# Editing an antibody Fv against the ribonuclease P protein component

Target, the ribonuclease P protein component from Desulfobulbaceae: MQRFGQQNSGRLRKTREFNRVYRNGARLYGKGFTLVYLQDEQSGSRFSASRLGISVPRKVGNAVQRNRIKRIIREAFRLHREVFPQGSDVVFTVRPGFPLTGMQAVRDAVAALTGSGGSR

Starting Fv, numbered sequentially along each chain: VH: QVQLVQSGAEVKKPGASVKLSCKASGYISDSDYAHWVRQAPGQSLEWLGWIVPKYGVTQYSQKFQDRVTITRDTSARTSYMELSSLRSGDTAVYFCARQDNLNGRNELQYWGKGTLVTVSS VL: DIQMTQSPDSLAVSLGERATINCKSSQSIEEDMFFGYGLAWYQQKPGQPPKVLIYWGSTRASGVPDRFSASGSGTDFTLTISSLQAADVAVYYCHQFDGETATFGQGTKVEIK

The two are predicted to dock like this:
Amino acid sequence: MQRFGQQNSGRLRKTREFNRVYRNGARLYGKGFTLVYLQDEQSGSRFSASRLGISVPRKVGNAVQRNRIKRIIREAFRLHREVFPQGSDVVFTVRPGFPLTGMQAVRDAVAALTGSGGSR
Amino acid sequence: QVQLVQSGAEVKKPGASVKLSCKASGYISDSDYAHWVRQAPGQSLEWLGWIVPKYGVTQYSQKFQDRVTITRDTSARTSYMELSSLRSGDTAVYFCARQDNLNGRNELQYWGKGTLVTVSS
Amino acid sequence: DIQMTQSPDSLAVSLGERATINCKSSQSIEEDMFFGYGLAWYQQKPGQPPKVLIYWGSTRASGVPDRFSASGSGTDFTLTISSLQAADVAVYYCHQFDGETATFGQGTKVEIK
């Protein structure tokens, strides 16, 4: 069955998608966050676009703080996909004490975990 | 059935460097953490550092960060640990170990047999 | 680096009796979103590399008898051998991995009384 207009924004949305990544994925640990990533077997291609899920638990902060954190992470992923795990479903899990305050800081922290240094 | 095969014993003088190797046989993931751990005679286990072979990213123990370098050769399925400016207190068995990172594991499941490094004048 | 302190340094226990080893971290150990604490327990016999017993705080590794169990949270963790056997004479290490560094406790020698 073919659906017109369905948008795949590169986001993980369903609980079962998050849990599949948590259960099976590899972990990279940053200060105040963890990346969990799982290569997308169904694409069959290492050039498949990654998808991003973001988990910011309520214990991290109030709604305004959590939404700000989600925004800078989404922006980092959108603008700097090259530093994130490629061809993967990625869950960015935030913990209390998350120290990053802007998109560039998120990009730099992720790049440090994946060995994707360098400016451009 | 992963096996980690380490290079042979070394005898060194104070001030020298040593570079040890650890080759994996069997199935491994390049997403694993490869760790180096040492144990002086009769003493505790002491972590030196890790490398993620997929990305080449390293982290070192604060105690050793000025003297230890961990590298890898992904095609040879080998990690290397180099310790410089050796002193008698560096006499120990040096282990490599692998942390499976793909299947919800975080333990050092696979260990090499260890390499004795003796530092004497 | 996080420091891991074990107690006691050595422990003598009669065959069939309970052995308890404590491990305290200098900082709270974070829990994984899906699994447990990044804390493991290893057994080491003379002339051998360590062997994992417990990981993620309380999960027994494959082939480890159910007389080995572990619990704890935050900074305080415990390994229990419910009925000591001769094969359990060894040195036991706790180990944490916080994703950045890894640290071993100093070890606890377990002997037959």

All structures and binding outcomes here were computed, with no measured affinities behind them.

## Heavy Leu102 to Ile, light Phe35 to Tyr

With heavy Leu102 changed to Ile and light Phe35 to Tyr, predicted affinity fell sharply. In the starting template, Leu102 had grazed target Asn24 to Ala26, and Phe35 had rested against target Arg23 and Arg27. The variant could not be placed reliably, leaving the cause unresolved.

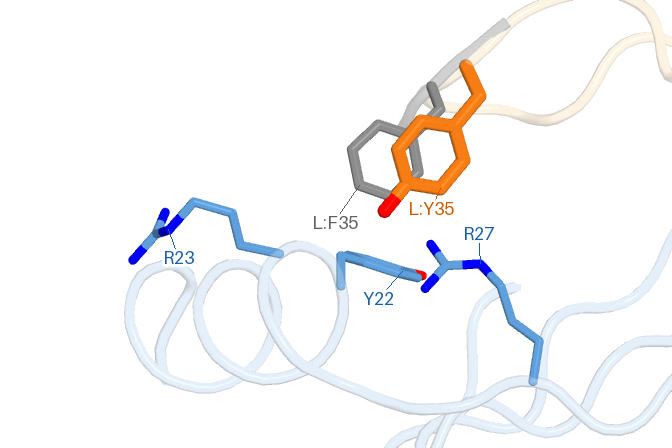
Light Phe35 (old, gray) to Tyr (new, orange), with target Tyr22, Arg23 and Arg27 in blue. Only one of the repeated predictions is pictured each time, with dashes for its possible hydrogen bonds; the description keeps to bonds found in a majority of the models.

## Heavy Tyr33 to Ser, light Gly99 to Asn

Changing heavy Tyr33 to Ser and light Gly99 to Asn ranked far lower. Ser lost the tyrosine's hydrogen bond to the target Arg27 backbone, probably for lack of reach. Asn99 met target Tyr29 and Arg95, but light Asp32 lost its salt bridge to target Arg27.

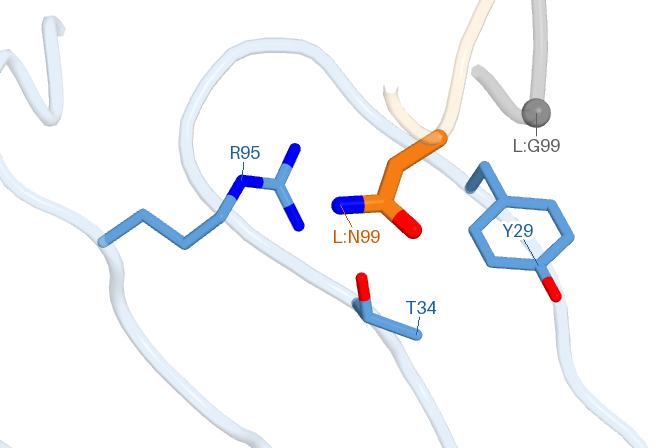
Light Gly99 to Asn, with target Tyr29, Thr34 and Arg95.

## Light Glu30 to Asp, light Asp32 to Gly

Light Glu30 to Asp with Asp32 to Gly scored far below the template. Glu30 had lain against target Arg95, and Asp32 had paired with target Arg27. Shortening one acid and removing the other may have weakened attraction to these arginines, but no dependable pose emerged.

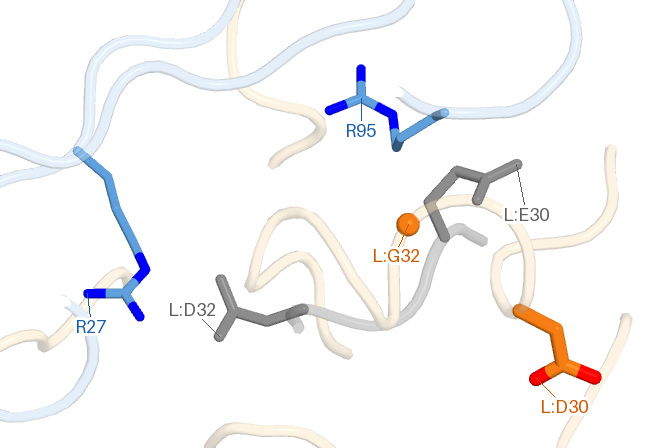
Light Glu30 to Asp and Asp32 to Gly, overlaid on the earlier pose, with target Arg27 and Arg95.

## Heavy Tyr33 to Phe, light Asp32 to Gly

Heavy Tyr33 to Phe and light Asp32 to Gly lowered predicted affinity. Phe33 leaned on target Tyr29 but had no hydroxyl for the target Arg27 backbone, and Gly32 gave up the salt bridge. Either polar loss could have contributed.

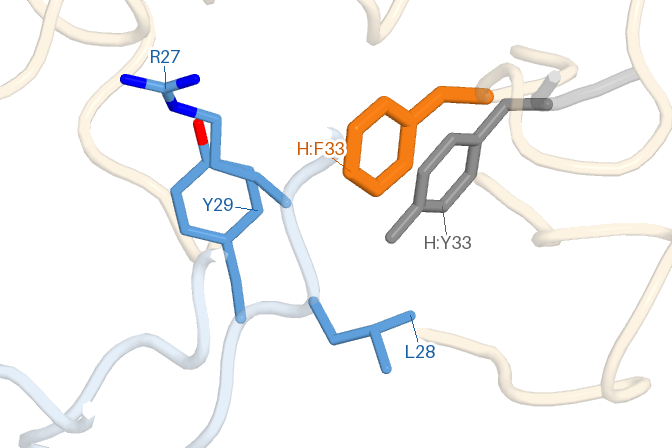
Heavy Tyr33 to Phe, with target Arg27, Leu28 and Tyr29.

## Heavy Leu102 to Arg, light Phe34 to Met

Heavy Leu102 to Arg with light Phe34 to Met ranked higher and became the template. Arg102, like Leu, only skimmed target Asn24 to Ala26. Phe34 had touched target Tyr22 and Arg23, whereas Met reached Asn19 and Tyr22, its flexibility perhaps suiting that helix. Heavy Lys54 and Tyr55 also gained contact with target Tyr37 and Leu28, respectively.

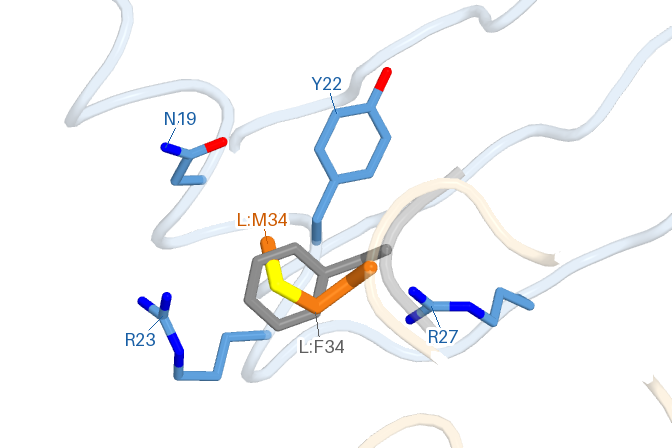
Light Phe34 to Met, with target Asn19, Tyr22, Arg23 and Arg27.

## Heavy Tyr55 to Glu, heavy Val57 to Leu

Predicted affinity dropped steeply with heavy Tyr55 to Glu and Val57 to Leu. Tyr55 had covered target Leu28 and Thr114, while Val57 had brushed target Ala112 to Gly115. A charge plausibly suited this largely nonpolar patch poorly, although the variant's pose was too uncertain to tell.

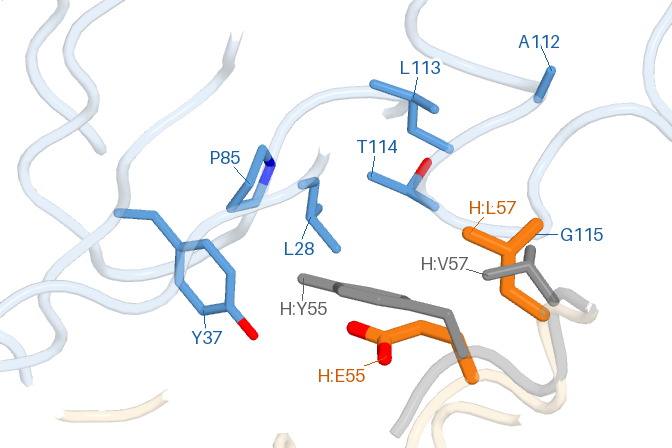
Heavy Tyr55 to Glu and Val57 to Leu, overlaid on the earlier pose, with target Leu28, Tyr37, Pro85 and Ala112 to Gly115.

## Heavy Asn101 to Met, light Glu30 to Thr

The step combining heavy Asn101 to Met and light Glu30 to Thr ranked much lower. Asn101 had touched target Ala26 and hydrogen-bonded to the Arg27 backbone. Met bonded there through its own backbone and lay against target Arg27 and Tyr29. Thr30 lost the glutamate's salt bridge to target Arg95, and the pose shifted, breaking the links from heavy Tyr33 and light Asp32 to target Arg27.

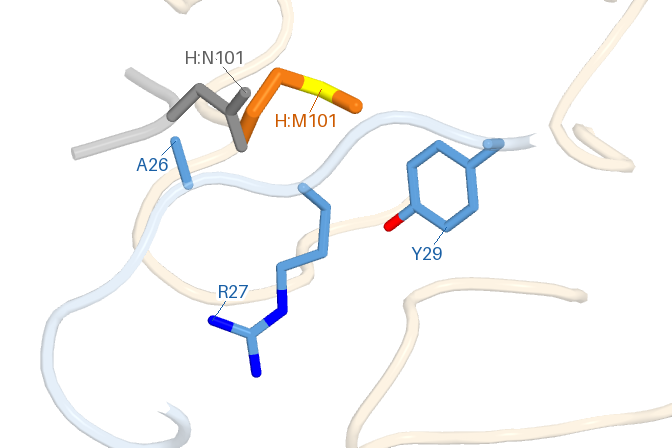
Heavy Asn101 to Met, with target Ala26, Arg27 and Tyr29.

## Heavy Tyr55 to Phe, light Ala102 to Trp

Heavy Tyr55 to Phe and light Ala102 to Trp raised predicted affinity, and both were carried forward. Phe55 kept target Leu28 and Thr114 and added Tyr37, suggesting that the ring mattered more than the hydroxyl. Light position 102 made no stable contact before or after.

Heavy Gly104 gained a backbone hydrogen bond to target Arg23, and light Glu30 switched its salt bridge from target Arg95 to Lys59. Light Asp32 lost its bridge to target Arg27, which therefore appeared dispensable.

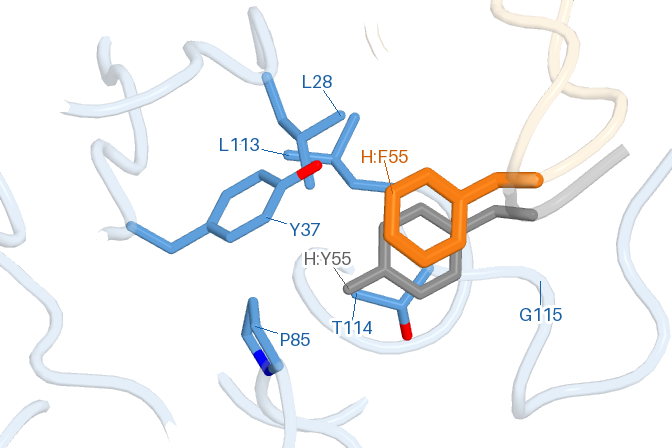
Heavy Tyr55 to Phe, with target Leu28, Tyr37, Pro85 and Leu113 to Gly115.

## Heavy Thr58 to Val, light Gly99 to Gln

Heavy Thr58 to Val with light Gly99 to Gln scored well below the template. Position 58 stayed off the target, and Gln99, like Gly, barely reached it. Light Asp32 regained its salt bridge to target Arg27 but lost a hydrogen bond to Tyr22. Heavy Asn103 and Gly104 lost their backbone bonds to target Asn24 and Arg23, possibly the greater cost.

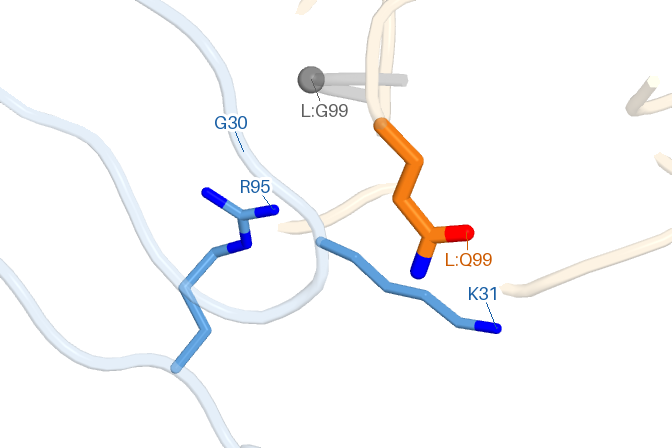
Light Gly99 to Gln, with the old binder overlaid on the new pose, beside target Gly30, Lys31 and Arg95.

## Heavy Asn103 to Arg, light Phe35 to Tyr

Pairing heavy Asn103 to Arg with light Phe35 to Tyr caused a large fall in predicted affinity. Arg103 lost the backbone bond to target Asn24 and sat loosely near target Arg23 and Arg27, where like charges may have repelled. Tyr35 traded the phenylalanine's contacts with target Tyr22 and Arg23 for Arg27.

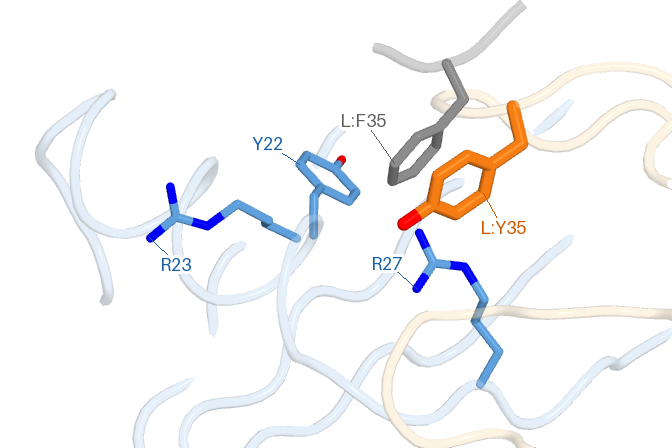
Light Phe35 to Tyr, with target Tyr22, Arg23 and Arg27.

## Heavy Phe55 to Val, heavy Asn101 to Ile

The variant with heavy Phe55 to Val and Asn101 to Ile ranked far lower. Val55 retained target Thr114 but seemed too small to reach Leu28 and Tyr37. Ile101 still touched target Ala26 and Arg27, yet the neighbouring backbone bonds from heavy Asn103 and Gly104 disappeared.

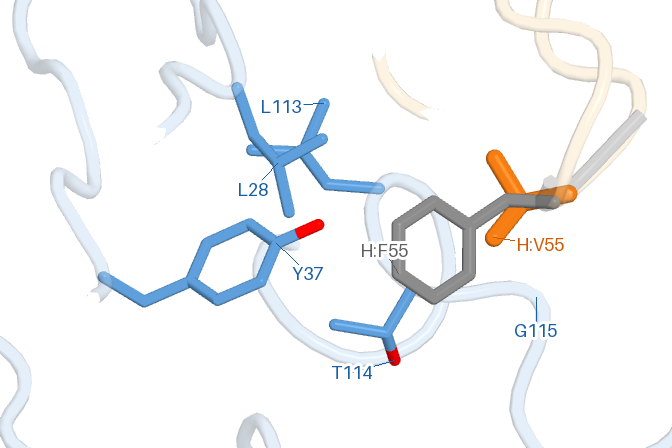
Heavy Phe55 to Val, with target Leu28, Tyr37 and Leu113 to Gly115.

## Heavy Lys54 to Tyr, light Phe35 to Trp

Heavy Lys54 to Tyr and light Phe35 to Trp cut predicted affinity sharply. Position 54 was marginal with either side chain. Trp35 kept target Arg23 but exchanged Tyr22 for Arg27, so the larger ring may have fitted the helix less well.

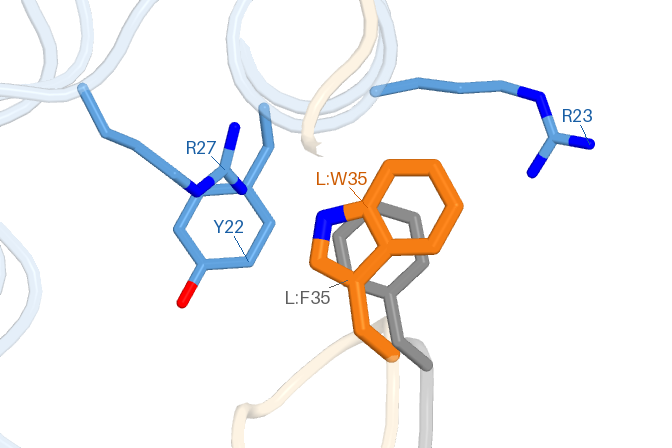
Light Phe35 to Trp, with target Tyr22, Arg23 and Arg27.

## Heavy Asn103 to Tyr, light Asp98 to Gln

Heavy Asn103 to Tyr with light Asp98 to Gln scored below the template. Tyr103 lay against target Asn24 without the former backbone bond, and Gln98 lost the aspartate's faint contact with target Arg95. Nearby, light Phe97 left target Tyr29 and light Glu100 lost its bond to the target Gly32 backbone.

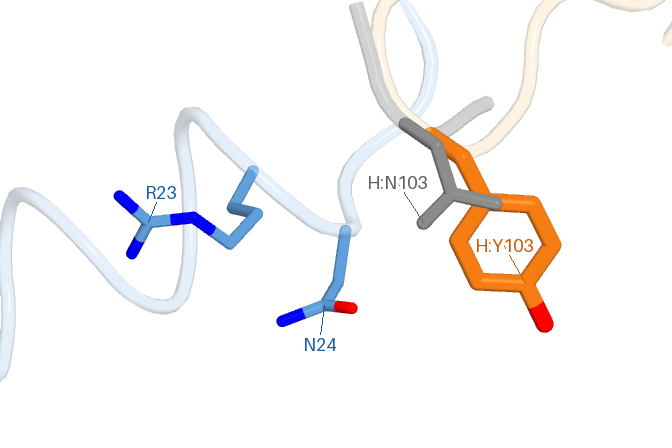
Heavy Asn103 to Tyr, with target Arg23 and Asn24.

## Heavy Phe55 to Met, light Phe35 to Gln

Replacing heavy Phe55 with Met and light Phe35 with Gln ranked much lower. Met55 touched target Leu113 and Thr114 but gave up Leu28 and Tyr37. Gln35 hydrogen-bonded to the backbone of target Tyr22 and Arg23, while light Asp32 left Tyr22. The new bonds apparently could not make up for the missing rings.

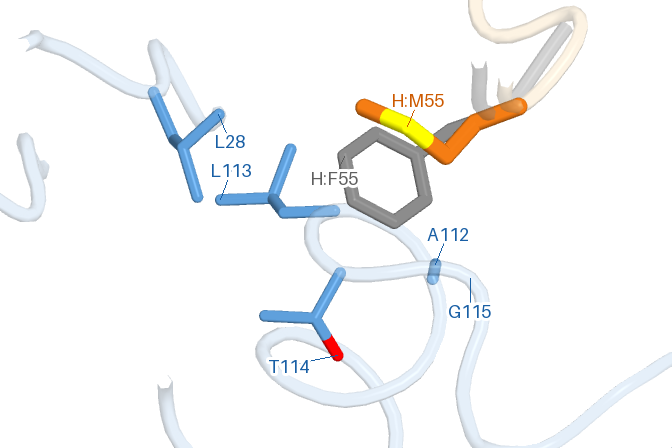
Heavy Phe55 to Met, with the old binder overlaid on the new pose, beside target Leu28 and Ala112 to Gly115.

## Heavy Val52 to Asn, heavy Val57 to Ala

Predicted affinity rose with heavy Val52 to Asn and Val57 to Ala, giving a new template. Asn52 lightly touched target Arg27 and Leu28, where Val had made no stable contact, and Ala57 kept the contact with target Leu113. Heavy Trp50 now lay against target Tyr29 and heavy Gln99 hydrogen-bonded to it, suggesting that the edits let the heavy chain settle closer.

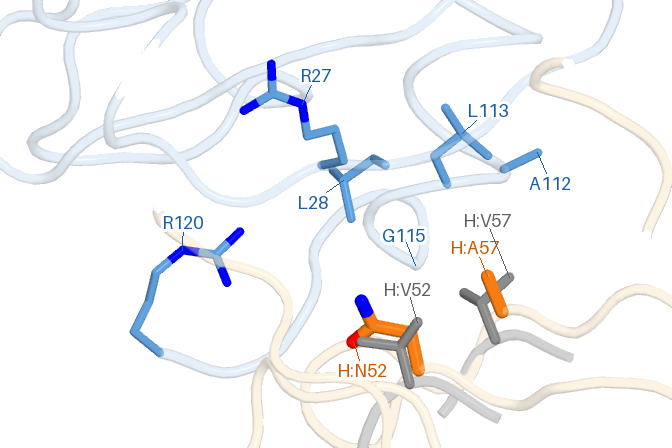
Heavy Val52 to Asn and Val57 to Ala, with target Arg27, Leu28, Ala112, Leu113, Gly115 and Arg120.

## Light Gly38 to Pro, light Ala61 to Phe

Light Gly38 to Pro with Ala61 to Phe left the ranking essentially unchanged, and the template was retained. Neither position engaged the target before or after, consistent with the neutral result.

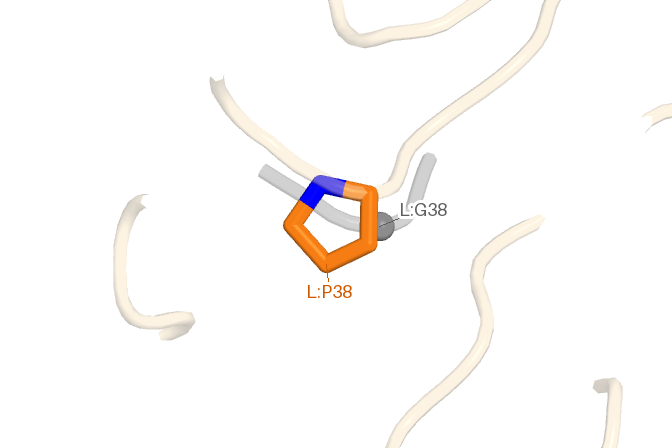
Light Gly38 to Pro, with no target residue near enough to draw.

## Light Phe35 to Leu, light Gly99 to Phe

With light Phe35 changed to Leu and Gly99 to Phe, predicted affinity fell. Leu35 kept target Tyr22 but lost Arg23. Phe99 lay against target Tyr29 and Arg95, but the glycine's backbone bond to Arg95 was gone, and the added surface seemingly did not compensate.

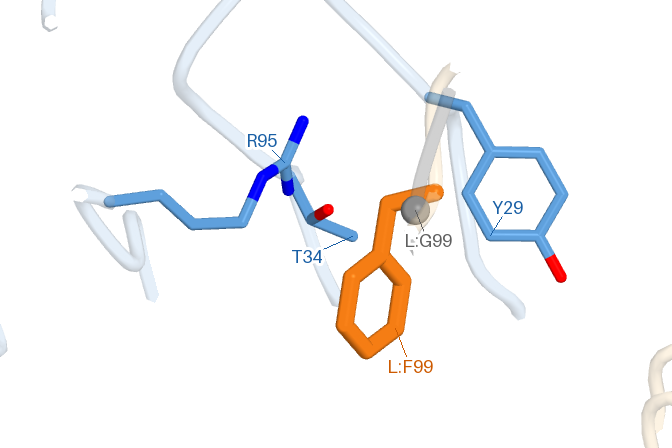
Light Gly99 to Phe, with target Tyr29, Thr34 and Arg95.

## Final design and the target's preferences

The best design ranked far above the start and had a confidently modelled interface. It carried heavy Asn52, Phe55, Ala57 and Arg102, and light Met34 and Trp102.

Final sequence: VH: QVQLVQSGAEVKKPGASVKLSCKASGYISDSDYAHWVRQAPGQSLEWLGWINPKFGATQYSQKFQDRVTITRDTSARTSYMELSSLRSGDTAVYFCARQDNRNGRNELQYWGKGTLVTVSS VL: DIQMTQSPDSLAVSLGERATINCKSSQSIEEDMMFGYGLAWYQQKPGQPPKVLIYWGSTRASGVPDRFSASGSGTDFTLTISSLQAADVAVYYCHQFDGETWTFGQGTKVEIK

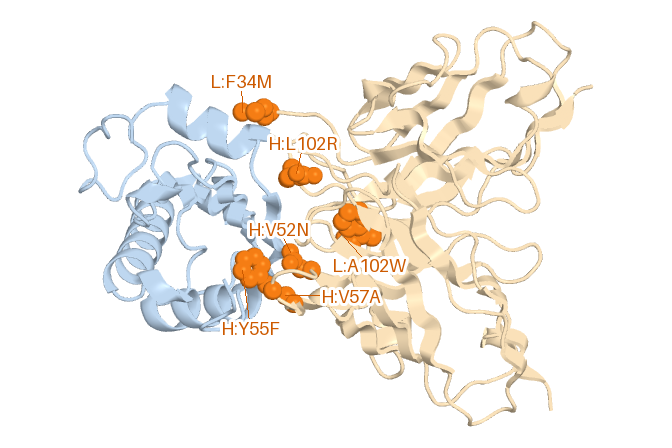
The final complex, with the target pale blue, the binder pale orange and side chains differing from the start as orange spheres.

Because edits came in pairs, preferences at single positions were inferred. Along the target strand from Ala26 to Tyr29, the predictions favored heavy Tyr33 and Asn101 as hydrogen-bond partners for the Arg27 backbone, with heavy Trp50, heavy Gln99 and light Phe97 around Tyr29. They favored an aromatic ring at heavy 55, preferably Phe, against target Leu28, Tyr37 and Thr114, and a small residue at heavy 57 beside target Leu113.

At the target helix bearing Tyr22 and Arg23, they favored light Asp32, Met33, Met34 and Phe35, with heavy Asn103 and Gly104 supplying backbone bonds to target Asn24 and Arg23. Acidic light Glu30 and Glu100 suited target Lys59 and Arg95.

The changes to avoid, on these predictions, were replacing light Phe35 or heavy Tyr33, Asn101 or Asn103, removing the ring at heavy 55, shortening or removing the acids at light 30 and 32, and adding a side chain at light Gly99.